# Replacements in a nanobody against a DUF5615 protein

The target is a DUF5615 domain-containing protein from Candidatus Woesearchaeota.

Target sequence: MKLLTDENVATSVYNALLEENFDVKDIKAENLNGSSDKKVLDLAIKEKRIIITHDQDFANVLNQKVKHKGIILLRFRIQLPKIIINTLIHILKSKIKDKLENNVTIISEDKIKIHTNI

Starting nanobody, numbered sequentially rather than by an antibody scheme: QVQLVESGGGLVRPGGSLRLSCAASGSIFSLFLMGWYRQAPGKQRELVARISLPGITKYADSVKGRFTISRDNAKNAVYLQMNSLKPEDTAVYYCNALILDGDPEEYWGQGTQVTVSS

Every structure and outcome here is computed, and nothing has been measured.

Variant 1. L53P + D103S scores below the starting nanobody, which remains the working design. At the start, L53 in CDR2 rests against target H90, and D103 in CDR3 forms a salt bridge with target K99. The variant cannot be placed reliably. Proline restricts the backbone and serine removes a charge, so either could be responsible.

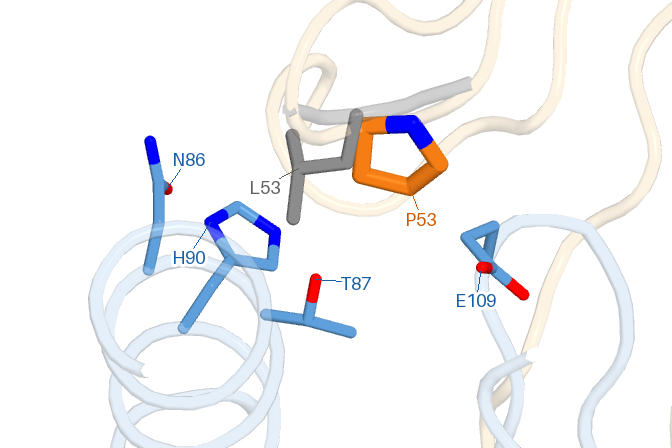
L53P is overlaid on the earlier pose near target N86, T87, H90 and E109, with the old side chain gray, the new one orange and target residues blue. These views use one predicted model apiece and draw its polar contacts as dashes; the text goes by what most predictions agree on, which may be fewer bonds.

Variant 2. L33A is favored by the calculation and enters the working design. This CDR1 position still touches target D110. Binder R50 gains a hydrogen bond to that aspartate's backbone, binder K58 forms a salt bridge with it, and binder S52 reaches target E109, although binder P54 leaves target I83. The smaller side chain probably lets CDR2 settle against this acidic loop.

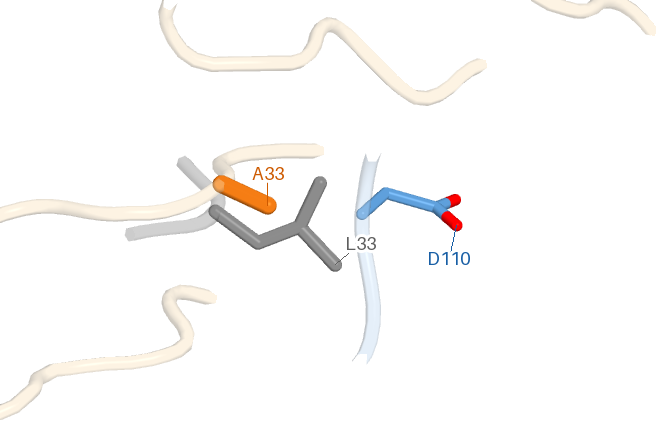
L33A is shown beside target D110.

Variant 3. I56V + G102E comes out ahead in the prediction, and both replacements are kept. In CDR2, the shorter V56 retains target I83 and E109 but loses I78. In CDR3, E102 only grazes target K95, I96 and K99, as glycine did, while neighboring binder D101 gains a backbone-to-backbone hydrogen bond with target I96. That bond, or added negative charge near the lysines, may explain the gain.

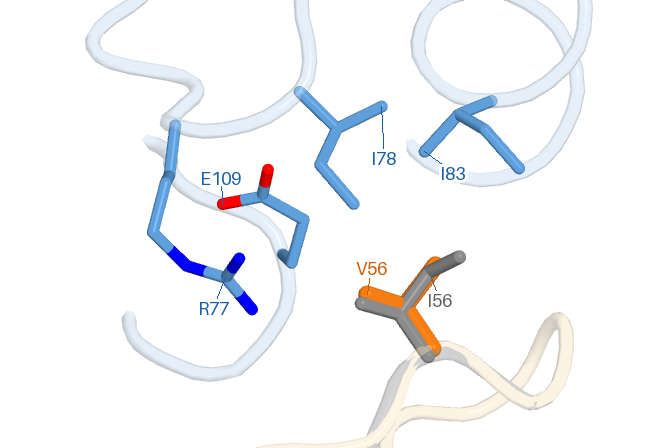
I56V appears with target R77, I78, I83 and E109.

Variant 4. With P54G + D101G, the modelled interaction gets weaker, and neither is kept. Binder position 54 loses most of its contact with target N86. Position 101 gives up a salt bridge to target K95 and the backbone bond to I96, and binder F29 also leaves that lysine. Two glycines may loosen the loops, but this comparison cannot separate their effects.

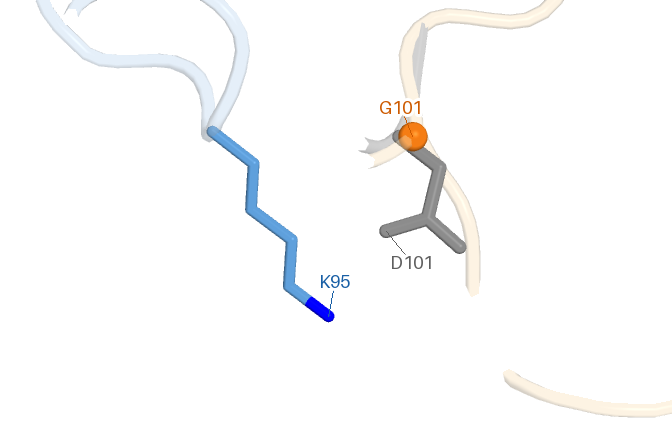
D101G is shown near target K95.

Variant 5. S52R + L53G scores far below the working design and is dropped. Binder S52 and L53 ordinarily meet target E109 and H90, respectively, but the variant has no dependable placement. Although arginine might seem suited to an acidic loop, it may be too large here, and glycine removes the side chain covering the histidine.

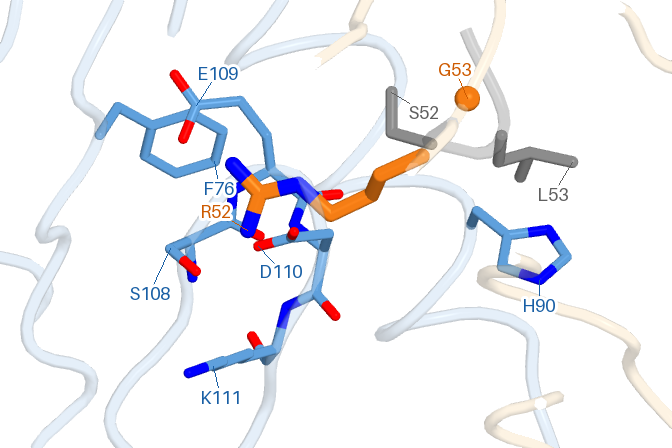
S52R + L53G is overlaid on the earlier pose, near target H90 and S108 through K111.

Variant 6. F32W is strongly disfavored by the calculation, so phenylalanine stays. From CDR1, F32 nestles among target T87, I91, E109, D110 and K111. With tryptophan, the binding arrangement becomes uncertain. Both side chains are aromatic, which suggests that the problem is size or shape in a snug site.

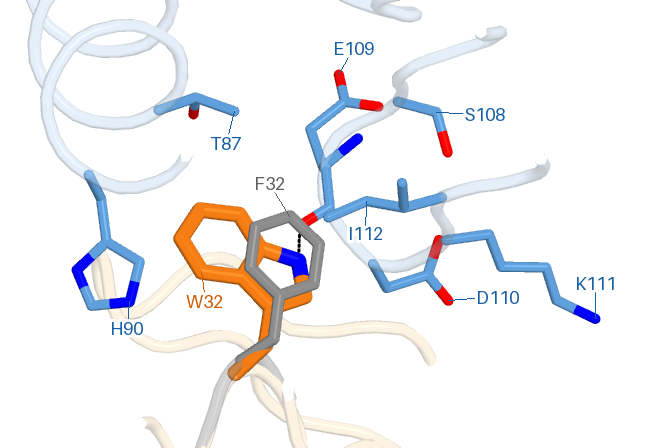
F32W is shown with target T87, H90 and S108 through I112.

Variant 7. L53T + L100F comes out behind in the prediction and is set aside. In CDR3, F100 adds target S94 and I112 to leucine's contact with I96, but binder T53 no longer holds target H90. Binder F29 and S52 also lose contacts, and binder K58 approaches the similarly charged target R77. The ring's wider reach does not by itself show that it helps.

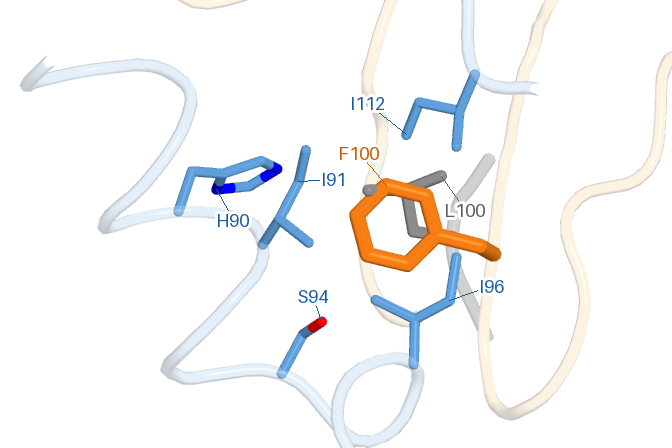
L100F appears among target H90, I91, S94, I96 and I112.

Variant 8. D101G alone scores level with the working design and is not adopted. The salt bridge to target K95 disappears, while the backbone bond to target I96 survives. The bridge therefore seems dispensable, and the setback in variant 4 probably involves P54G, alone or in combination.

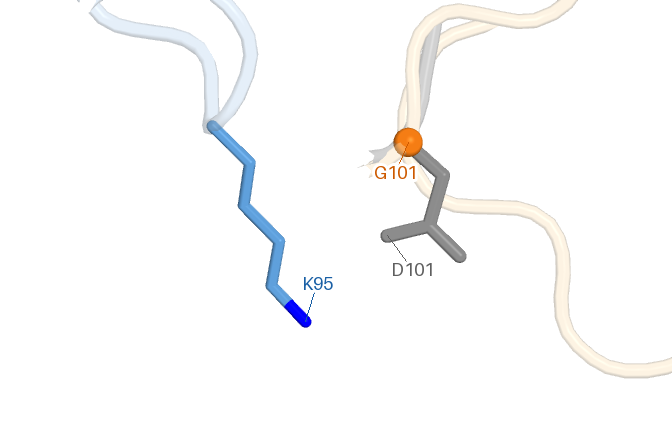
D101G is drawn beside target K95.

Variant 9. L98G + E102F is computed to be very unfavorable and is discarded. Glycine removes the contact between CDR3 residue L98 and target K111, while binder F102 merely brushes target I96 and K99. Binder D101 loses both its salt bridge and its backbone bond, and binder F29 leaves target K95. The disturbance appears to spread along CDR3.

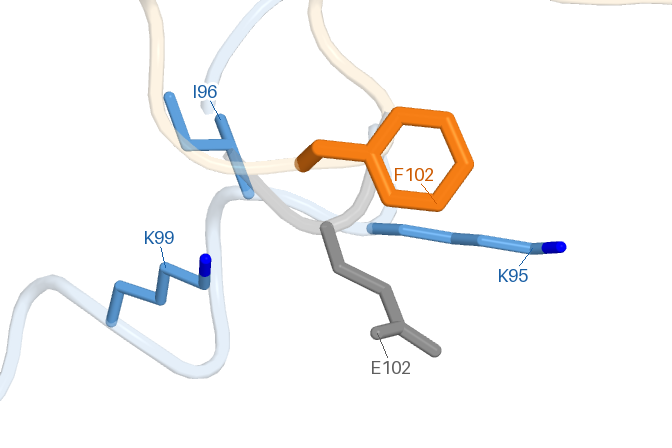
E102F is shown with target K95, I96 and K99.

Variant 10. S52P + K58V scores below the working design, which stands. Both new side chains touch target D110, but binder A33 loses it. Binder F32 exchanges target E109 and K111 for H90 and I112. This shift of CDR1 contacts away from the acidic loop may outweigh what CDR2 gains.

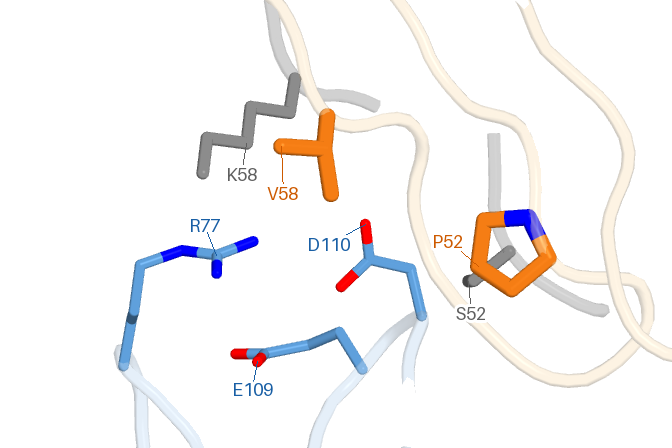
S52P + K58V appears with target R77, E109 and D110.

Variant 11. K58G + L100W + D103M falls far behind in the prediction, and none is retained. Beforehand, binder K58 skims target R77, L100 lies against target I96, and D103 pairs with target K99. The variant's position is too uncertain to assign contacts. Tryptophan's bulk and the loss of aspartate's charge are both plausible causes.

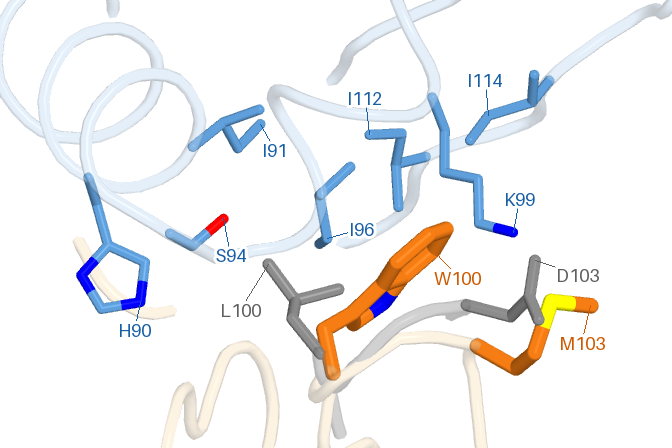
L100W + D103M is shown with target residues including I96, K99, I112 and I114.

Variant 12. With L53I + P54V, the modelled interaction gets stronger, and both join the working design. Binder I53 and V54 preserve the contacts with target H90 and N86, while binder F32 adds target I112. These branched, nonpolar side chains may fit the target helix more comfortably, though neither can be credited separately.

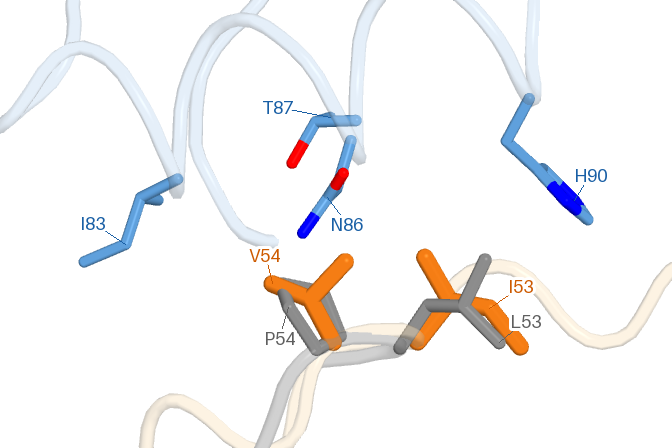
L53I + P54V is drawn near target I83, N86, T87 and H90.

Variant 13. I28D scores far below the working design and is not kept. I28 in CDR1 has no consistent target partner, yet replacing it leaves the complex without a reliable arrangement. The contacts do not explain this result.

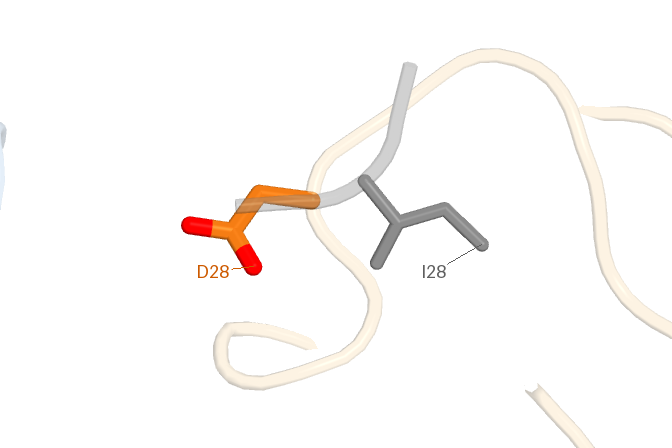
I28D is shown with no target residue close enough to draw.

Variant 14. I28D + F29G + K58R is computed to be favorable, and all three carry forward. Binder D28 now forms a salt bridge with target K95, while G29 gives up phenylalanine's contact with that lysine. Binder R58 bridges to target D110 and lies against target R77 despite their like charges. Binder R50 and S52 also gain contact with target D110. Given variant 13, aspartate's effect depends on its companions; perhaps glycine lets CDR1 turn it toward the lysine.

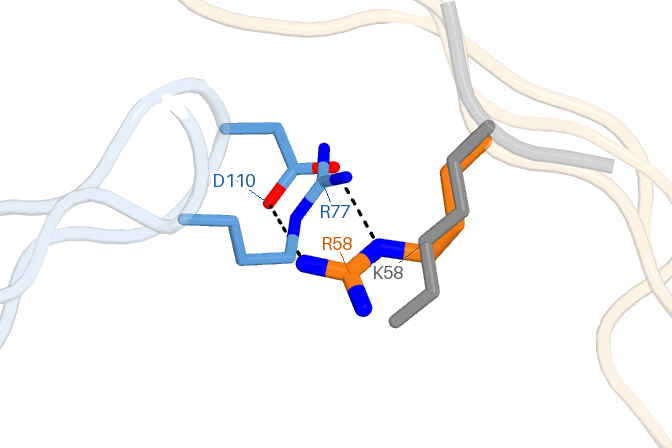
K58R appears with target R77 and D110.

Variant 15. The calculation favors S30T + L31V, and the working design takes both. In CDR1, T30 loses serine's hydrogen bond to target H90 and only skims target S94. V31, like leucine before it, has no regular partner. Binder P104 gains target I96 as binder L98 loses target I112. These exchanges offer no clear reason for the improvement.

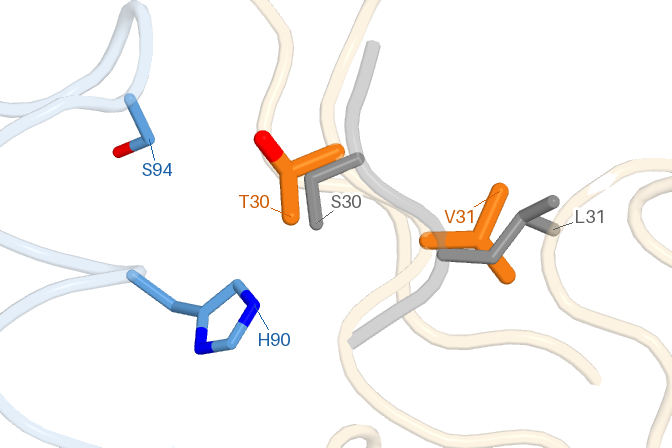
S30T + L31V is shown near target H90 and S94.

Variant 16. V56L + L100F is disfavored by the calculation and is dropped. Binder L56 keeps valine's partners, and F100 adds target I91 to S94, I96 and I112. However, binder F32, S52 and P104 lose target I112, E109 and I96, respectively. The larger side chains may displace their neighbors.

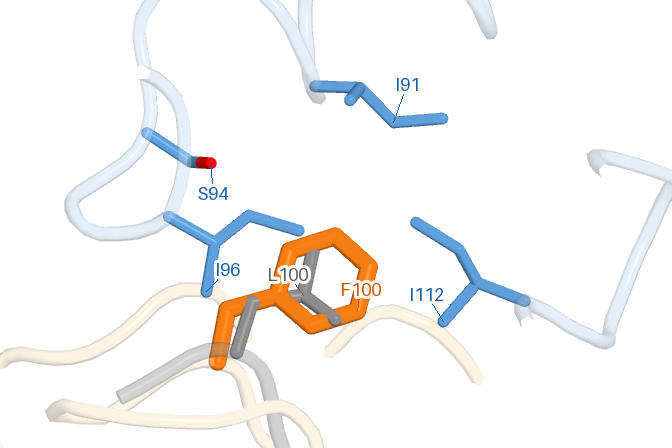
L100F is drawn among target I91, S94, I96 and I112.

Variant 17. With F32S + S52F + L100I, the modelled interaction gets much weaker, so the working design stays. No trustworthy placement emerges. Serine removes the binder ring that spans target T87, I91 and E109 through I112. F52 adds bulk where serine meets the acidic loop, and I100 reshapes the side chain facing target I96. Any of these could contribute.

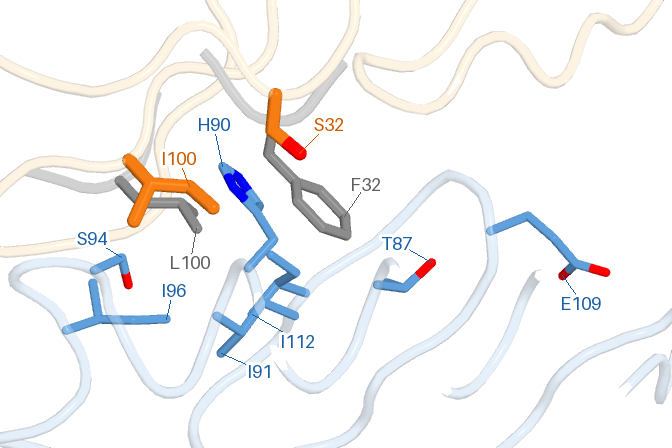
F32S + L100I appears with target residues including T87, I91, I96, E109 and I112.

Variant 18. D101G + D103E leaves the prediction essentially unchanged and is not adopted. Binder E103 preserves the salt bridge to target K99, suggesting that either acid can serve. Binder G101 loses the bridge to target K95, which again seems expendable, and binder P104 leaves target I96.

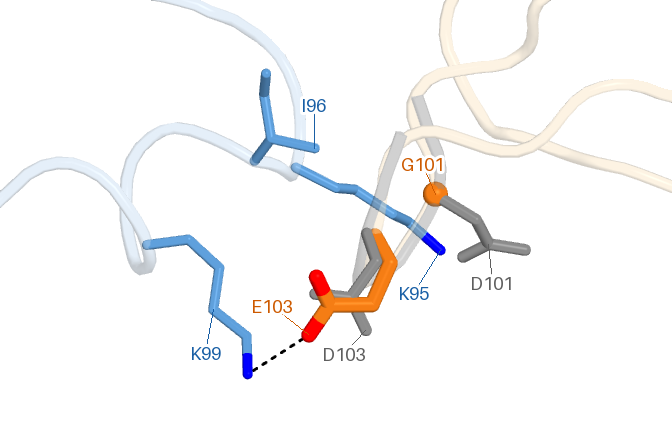
D101G + D103E is shown with target K95, I96 and K99.

Variant 19. R58M scores about even with the working design, so arginine stays. Methionine touches target R77 and D110. It gives up the salt bridge to the aspartate but also avoids like charges at target R77 and K111, and these effects may cancel. Binder R50 and S52 lose some contact with target D110 as well.

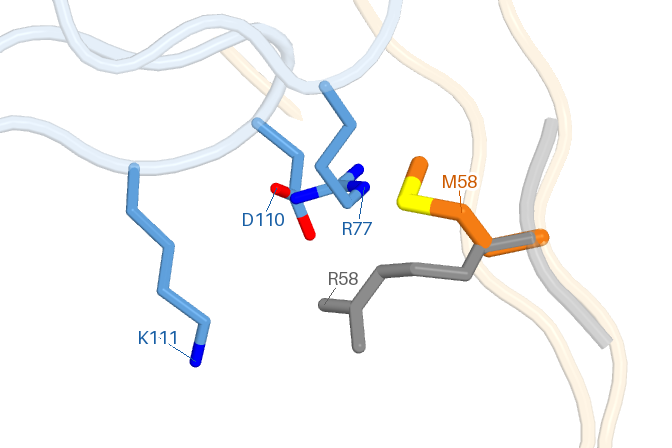
R58M is drawn beside target R77, D110 and K111.

The best design overall is variant 15, which carries I28D + F29G + S30T + L31V + L33A + L53I + P54V + I56V + K58R + G102E. It scores far above the starting nanobody, and its interface is predicted with confidence.

Final sequence: QVQLVESGGGLVRPGGSLRLSCAASGSDGTVFAMGWYRQAPGKQRELVARISIVGVTRYADSVKGRFTISRDNAKNAVYLQMNSLKPEDTAVYYCNALILDEDPEEYWGQGTQVTVSS

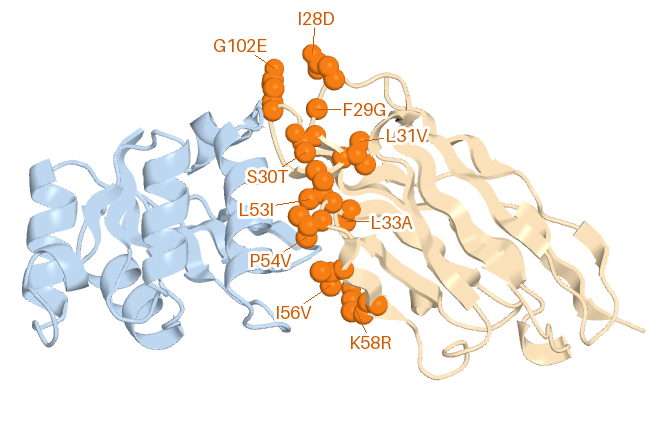
The final complex shows the target in pale blue and the binder in pale orange, with side chains that differ from the start as orange spheres.

Against this target, the predictions favor a binder with phenylalanine at 32, seated between the target's T87–I91 helix and its E109–I112 segment. Around target E109 and D110, they favor small residues at binder 33 and 52, with R50 supplying positive charge. Binder 58 accepts arginine or methionine. Moderately sized nonpolar side chains at binder 53, 54 and 56 cover target H90, N86 and I83.

In CDR3, the favored designs keep L98 against target K111, L100 and P104 against target I96 and I112, and an acid at 103 facing target K99. The charge at binder 101 appears optional, and D28 is favored only alongside G29 and R58. The predictions argue directly against tryptophan at binder 32 and against I28D alone. With less certainty, because these replacements come in combinations, they also discourage bulk at 52, aromatic rings at 100, an uncharged residue at 103, and glycine at 53, 54 or 98.